The target is a bacterial DUF1902 domain-containing protein, or possibly one domain of it: MNEVLFIRAEWDDEANVWVATSDDVPGLATEADSMEELSAKLRIMVPELLDANGYPDGVDVPYELLARKFFVAQRNAA

The starting binder is a nanobody (VHH): QVQLQESGGGLVQAGGSLRLSCAASGNILAGSSIGWYRQAPGKEREFVAAITRHGTPNYADSVKGRFTISRDNAKNTVYLQMNSLKPEDTAVYYCASEYLDYWGQGTQVTVSS

Predicted starting complex, target first:
């Protein structure tokens, strides 16, 4: 069992939101307009999801939020 | 007031299909994601599938390729299409709000061989 749970956040260009999912936190599927909002949501959601999946009470569980967003630098033909 | 109500459960033979519905009444759920969970007698509750407001799904490995989650925001309803059902899928299925602060009453799904 990993000591650290990994949560992936990916930017959705069509919906303009960050989408968070995780292979380590079953049931995690949420979105937010900003990473600050997403982080605040995860602080509430991760403990609740672990409880809902029968994770043992009374154990602090560290998790890491890894975010990815692709950009394209536009270069003028000068 | 938000209430969640599951429907569509029942008895089905292995290999069959069922579609569960989770209808929300009252105010729209804050967080916008809805999830399905199931619990069989003597087992821990486990995640099945969830879908974000914009339709991004997430599935438990045990149901990938067999179950499909979808939502109809106009009807404030989330669906779980369950195909290729196995006896191991037998459980009470619950839908839950994003923060897990609202749960439905559960609908029984029984898969016989």
């Amino acid at each position: 069992m990993n000591e650290v749970l990994f949560i992936r956040a990916e930017w959705d260009d069509e919906a303009n939101v960050w989408v968070a999912t995780s292979d380590d936190v079953p049931g995690l599927a949420t979105e937010a307009d900003s990473m600050e909002e997403l982080s605040a949501k995860l602080r509430i959601m991760v403990p609740e999801l672990l409880d809902a999946n029968g994770y043992p009470d009374g154990v602090d569980v560290p998790y890491e939020l890894l975010a990815r967003k692709f950009f394209v630098a536009q270069r003028n033909a000068a | 007031q938000v209430q969640l109500q599951e429907s569509g459960g029942g008895l089905v033979q292995a290999g069959g299909s069922l579609r569960l519905s989770c209808a929300a009444s009252g105010n729209i759920l804050a967080g916008s994601s809805i999830g399905w969970y199931r619990q069989a007698p003597g087992k821990e509750r486990e995640f099945v599938a969830a879908i974000t407001r914009h339709g991004t799904p997430n599935y438990a490995d045990s149901v990938k390729g067999r179950f499909t989650i979808s939502r109809d925001n106009a009807k404030n309803t989330v669906y779980l299409q369950m195909n290729s059902l196995k006896p191991e899928d037998t459980a009470v299925y619950y839908c839950a709000s994003e923060y897990l602060d609202y749960w439905g009453q559960g609908t029984q799904v029984t898969v016989s061989s």

Residues are numbered sequentially along each chain, not by an antibody scheme. All structures and binding outcomes here come from a predictive model rather than from measurement.

The site spans target strands (V17, V19, T21 and A29 to E31), nearby loops (A15, P26 to L28, G54) and a helical surface running from K41 to N53. The nanobody's CDR2 lies against the strands, S33 of CDR1 hydrogen-bonds to the backbone of target A29, and framework F47 rests on target P26 and G27. CDR3 meets the helical surface through E98, Y99 and L100. Each mutant is built on and compared with the baseline, the best design so far, which at first is the starting nanobody.

## Mutant 1: E98D

E98D, in CDR3, is predicted to weaken binding. The original glutamate forms a salt bridge with target K41, hydrogen-bonds to T30 and lies against M45. With aspartate, the model finds no reliable binding pose. The charge is the same but the side chain is one methylene shorter, which suggests that reach matters here.

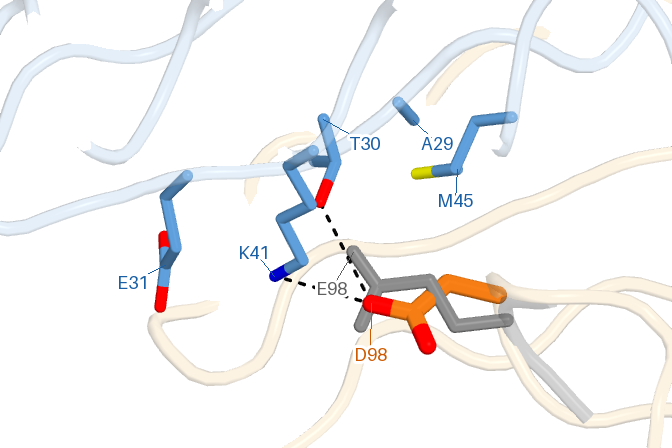
E98D near target T30, K41 and M45, with the old side chain in gray, the new one in orange and target residues in blue. Here and below, any dashes link polar atoms that lie close in one sampled model; only those that persist from model to model count as bonds in the text.

## Mutant 2: G31Q/A50Y/R53W

With G31Q/A50Y/R53W, predicted binding is sharply reduced. Binder G31, in CDR1, has no persistent contact, while in CDR2, A50 grazes target G27 and A29, and R53 grazes target E31. The mutant cannot be placed with confidence. A tyrosine may be too large for the space beside the target backbone, but all three substitutions add bulk and none can be singled out.

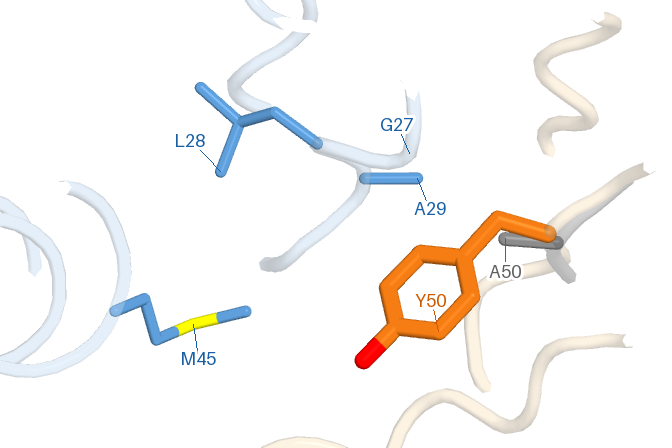
A50Y beside target G27, L28, A29 and M45.

## Mutant 3: G31L/Y99D

G31L/Y99D is computed to be unfavorable. Binder position 31 makes no lasting contact with either side chain. In CDR3, Y99 lies against target I44 and M45, whereas aspartate only brushes target E48. Trading an aromatic ring for a negative charge beside a hydrophobic patch and a glutamate is the likelier cause, although it is not tested alone.

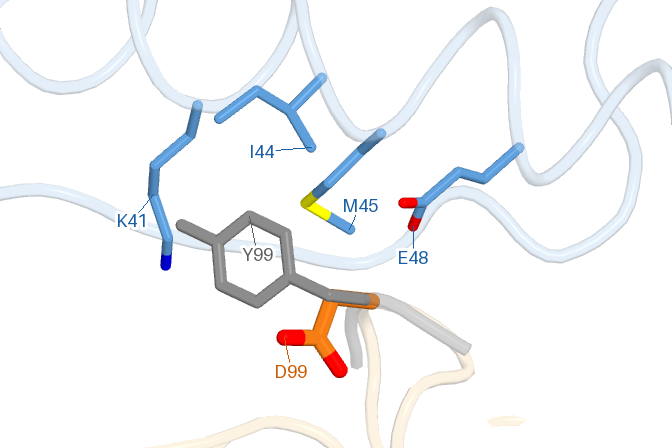
Y99D near target K41, I44, M45 and E48.

## Mutant 4: S33Q/T52F/R53Y

S33Q/T52F/R53Y is expected to reduce affinity greatly. In the baseline, binder S33 hydrogen-bonds to the backbone of target A29, and binder T52 fits against target A29, T30 and E31. No convincing pose remains for the mutant. Small residues allow a close approach to a strand, so larger ones may hold the nanobody away, though the individual effects are unresolved.

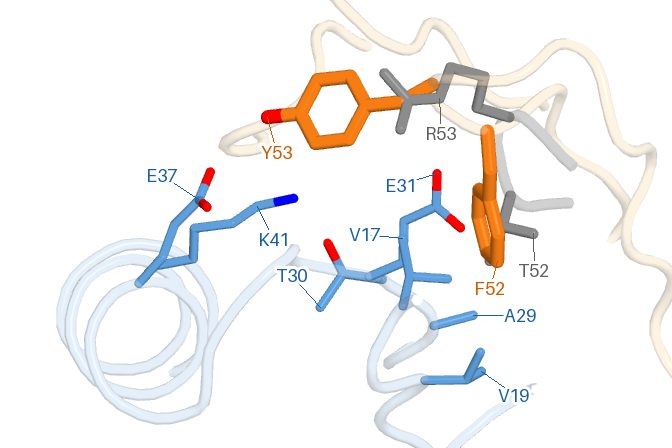
T52F and R53Y near target V17, V19, A29, T30 and E31.

## Mutant 5: R53F/E98R/L100F

The modelled interaction gets much weaker with R53F/E98R/L100F. The pose becomes uncertain, so new contacts cannot be read. Arginine at binder position 98 would put a positive charge where glutamate pairs with target K41, a plausible source of repulsion. Phenylalanine also replaces the leucine that sits against target E48 and L49, and either that or R53F could contribute.

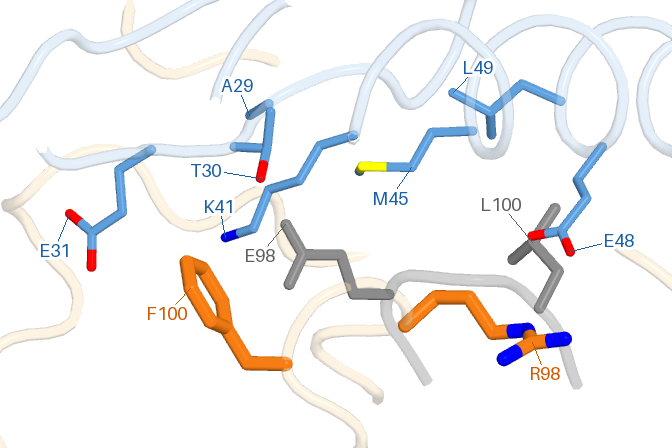
E98R and L100F near target T30, K41, M45, E48 and L49.

## Mutant 6: G31Q/E98D

For G31Q/E98D, predicted binding is reduced. Binder Q31, like the glycine, finds no stable partner. D98 keeps the salt bridge to target K41 but lacks the glutamate's hydrogen bond to T30 and its contact with M45. Binder T56 also loses target V19. Together with the first mutant, this suggests that charge alone is not enough at position 98.

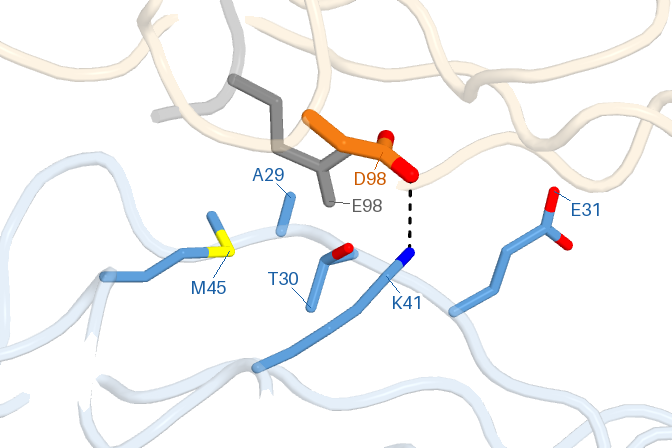
E98D near target A29, T30, E31, K41 and M45.

## Mutant 7: Y99N

Y99N is predicted to weaken binding. Asparagine gives up the tyrosine's packing against target I44 and M45 and only skims E48, while binder L100 loses its own contact with E48. Because this replacement is neutral, the loss of the large ring seems sufficient to do harm, even without the charge that aspartate brings.

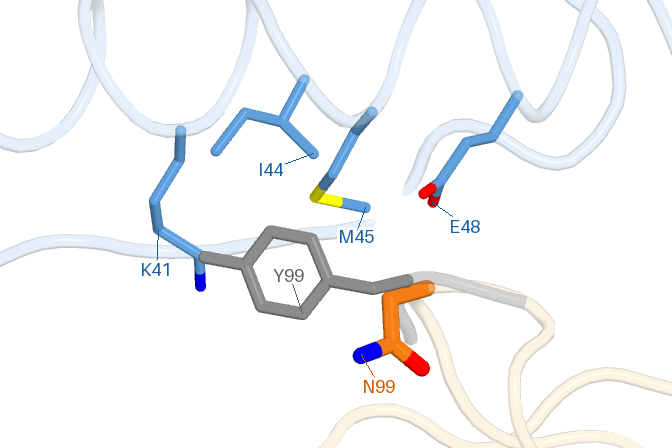
Y99N beside target K41, I44, M45 and E48.

## Mutant 8: R53N/Y99P

R53N/Y99P is computed to be unfavorable. The model gives no dependable pose. Binder R53 has only a marginal contact with target E31 to lose, whereas proline removes the ring that covers target I44 and M45 and may also distort CDR3. That fits the other replacements of Y99, although the two substitutions are not separated here.

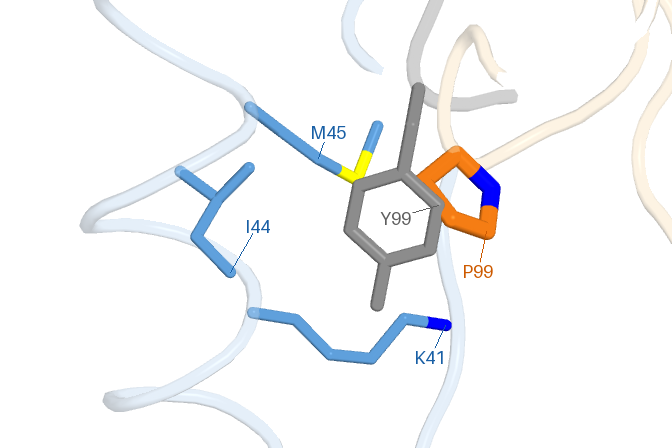
Y99P beside target K41, I44 and M45.

## Mutant 9: N58V

N58V, in CDR2, is predicted to strengthen binding. The asparagine hydrogen-bonds to the backbone of target L28, while valine instead packs against target T21 and A29. Both offer methyl groups, and covering them with a compact hydrophobic side chain appears to be worth more than the lost hydrogen bond. This mutant becomes the baseline.

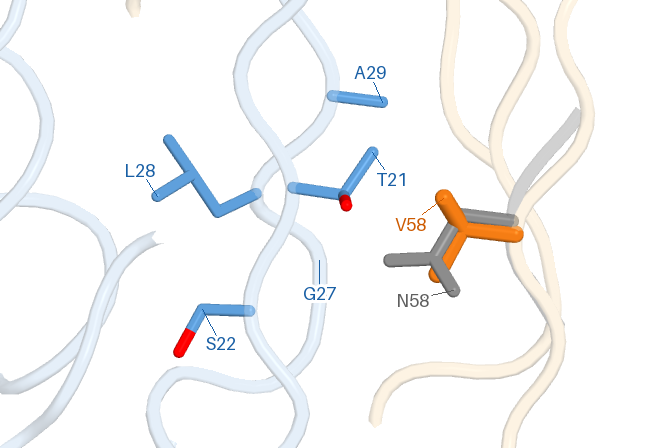
N58V near target T21, G27, L28 and A29.

## Mutant 10: S33M

S33M is expected to reduce affinity substantially. Methionine lies against target A29 and T30 but gives up the serine's hydrogen bond to the A29 backbone. CDR2 rearranges too: binder T52 loses target A29 and T30, and binder H54 stops packing against target E31. New hydrogen bonds, from the binder R53 backbone to target E31 and from binder T56 to target D12, do not compensate. The long side chain probably displaces its neighbors from the strand.

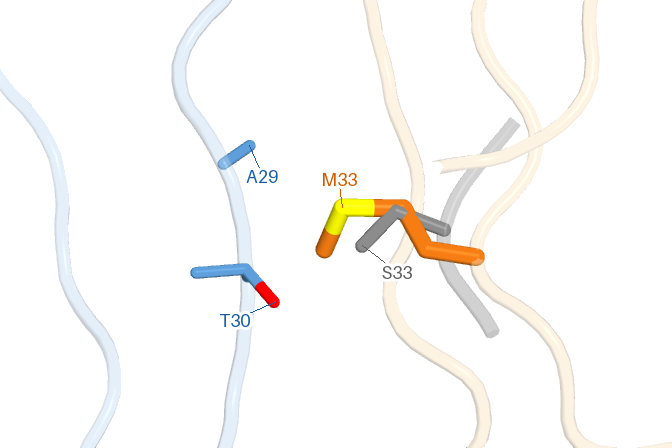
S33M beside target A29 and T30.

## Mutant 11: A30S/A50T/R53N

With A30S/A50T/R53N, predicted binding is improved. Binder position 30, in CDR1, makes no regular contact before or after. T50 settles against target G27 and A29, which alanine only grazed. Binder R53, which in this baseline forms a salt bridge with target E31, becomes an asparagine that hardly reaches it. A snugger fit at position 50 may outweigh that loss, but the credit belongs to the set, and all three substitutions are carried forward.

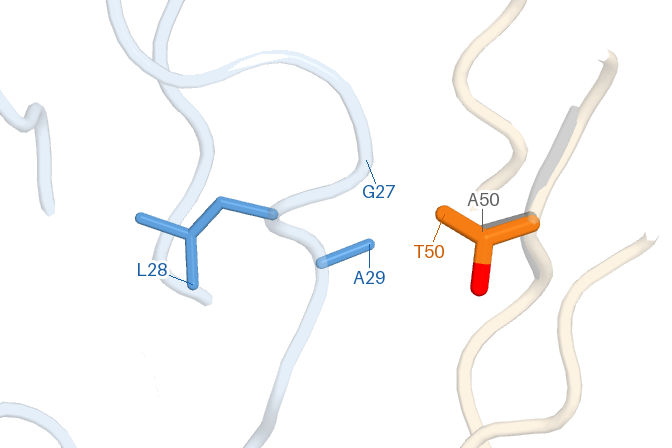
A50T beside target G27, L28 and A29.

## Mutant 12: I28T/P57T

The modelled interaction gets stronger with I28T/P57T. Neither binder position, 28 in CDR1 or 57 in CDR2, touches the target consistently before or after, so direct contacts do not explain the gain. Elsewhere, the backbone of binder F47 gains a hydrogen bond to target N53, and binder Y99 adds packing against target K41. Binder T50 exchanges its packing on target G27 for a hydrogen bond to that residue's backbone. The loops may be seating differently. Both substitutions join the baseline.

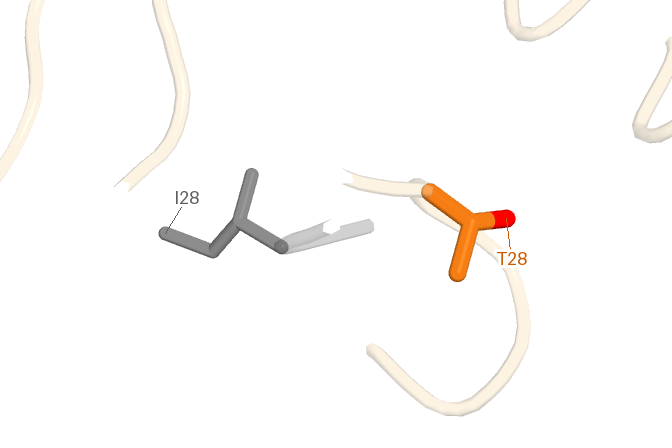
I28T, with the old binder laid onto the new pose and no target residue close enough to be drawn.

## Mutant 13: T52H/L100S

T52H/L100S is computed to be strongly unfavorable. In the baseline, binder T52 fits against target A29, T30 and E31 and now also hydrogen-bonds to E31, while binder L100 covers target E48 and L49. The mutant has no trustworthy pose. Histidine may crowd the strand, and serine is probably too small and polar to stand in for leucine.

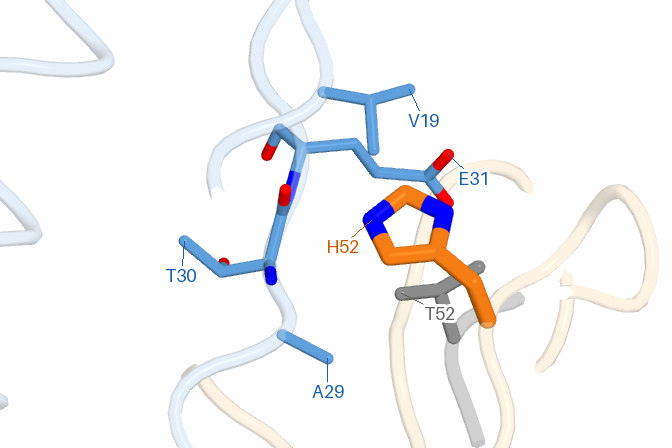
T52H near target V19, A29, T30 and E31.

## Mutant 14: T52Y/L100S

T52Y/L100S is predicted to weaken binding severely. Again the model cannot settle on a pose, and the same baseline contacts are at stake. Every ring tried at binder position 52 accompanies a large predicted loss, consistent with a tight space. Each comes with other substitutions, however, and the shared L100S could account for both this result and the previous one.

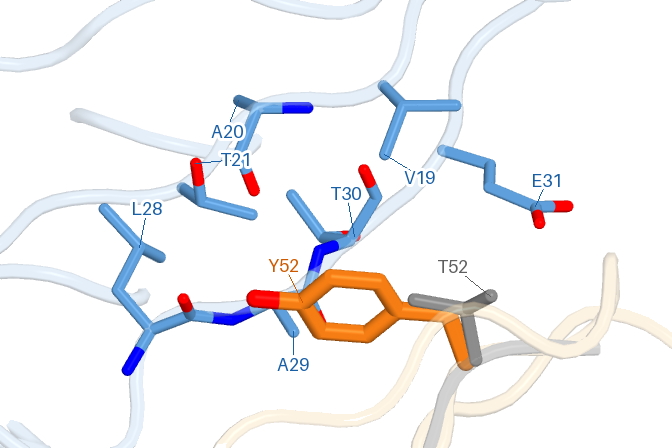
T52Y, with the mutant laid onto the earlier design's pose, near target V19, T21, A29, T30 and E31.

## Mutant 15: E98W

With E98W, predicted binding is greatly reduced. Tryptophan keeps contact with target M45 but replaces neither the salt bridge to K41 nor the hydrogen bond to T30. Binder Y37 gains contact with target A52, but binder F47 loses its hydrogen bond to target N53, V58 loses target T21, and Y99 loses target M45. Binder D101 also comes close to the like-charged target E48. The ring appears to shift the whole interface.

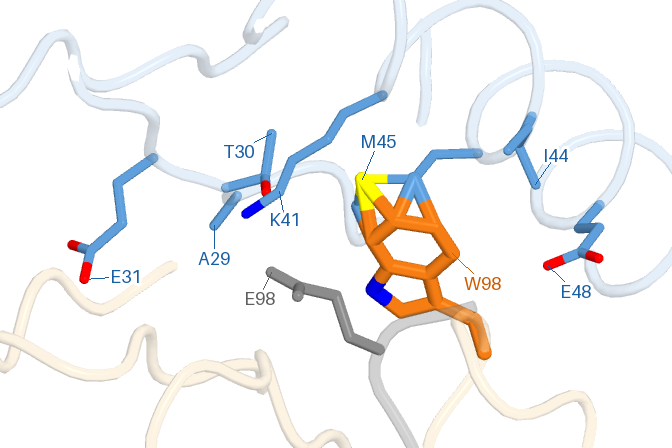
E98W among target T30, K41, I44, M45 and E48.

## Mutant 16: E98I

The modelled interaction gets far weaker with E98I. Isoleucine packs against target M45, E48 and L49, but the polar links to K41 and T30 disappear. Binder L100 loses target E48 and L49, and binder D101 again approaches E48. The new packing seems merely to take over the leucine's place while leaving the glutamate's role unfilled.

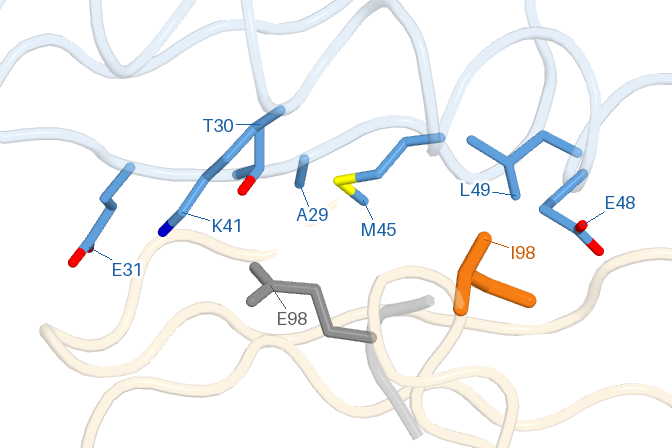
E98I among target T30, K41, M45, E48 and L49.

## The resulting design

The best design overall is mutant 12, which carries I28T/A30S/A50T/R53N/P57T/N58V: QVQLQESGGGLVQAGGSLRLSCAASGNTLSGSSIGWYRQAPGKEREFVATITNHGTTVYADSVKGRFTISRDNAKNTVYLQMNSLKPEDTAVYYCASEYLDYWGQGTQVTVSS

Its predicted binding is much stronger than that of the starting nanobody, and its interface is modelled with confidence. That interface also includes framework R45, which lies against target A52 and hydrogen-bonds to its backbone.

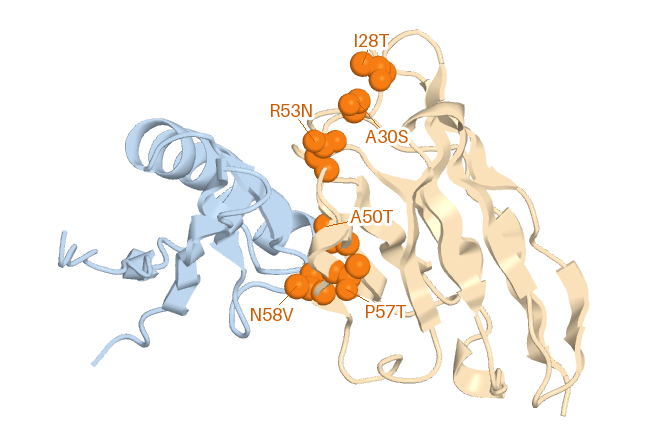
The whole final complex, with the target in pale blue, the binder in pale orange and the side chains that differ from the start as orange spheres.

On the target's helical surface, the predictions favor keeping CDR3 intact. Binder position 98 calls for glutamate, which has the charge and length to engage target K41, T30 and M45 together. Position 99 suits a large ring such as tyrosine over target I44 and M45. Leucine at position 100 covers target E48 and L49, though it is never varied alone.

Along the strands, the predictions favor compact side chains: serine at binder position 33 and threonine at 50 to hydrogen-bond with the target backbone, threonine at 52 against target A29 to E31, and valine at 58 over target T21 and A29. Binder F47, H54 and T56 also contribute contacts but are untested, while the salt bridge from binder position 53 appears dispensable. The changes to avoid are a shorter or hydrophobic residue at 98, a small polar one at 99, a long one at 33 and, less certainly, rings at 50 and 52.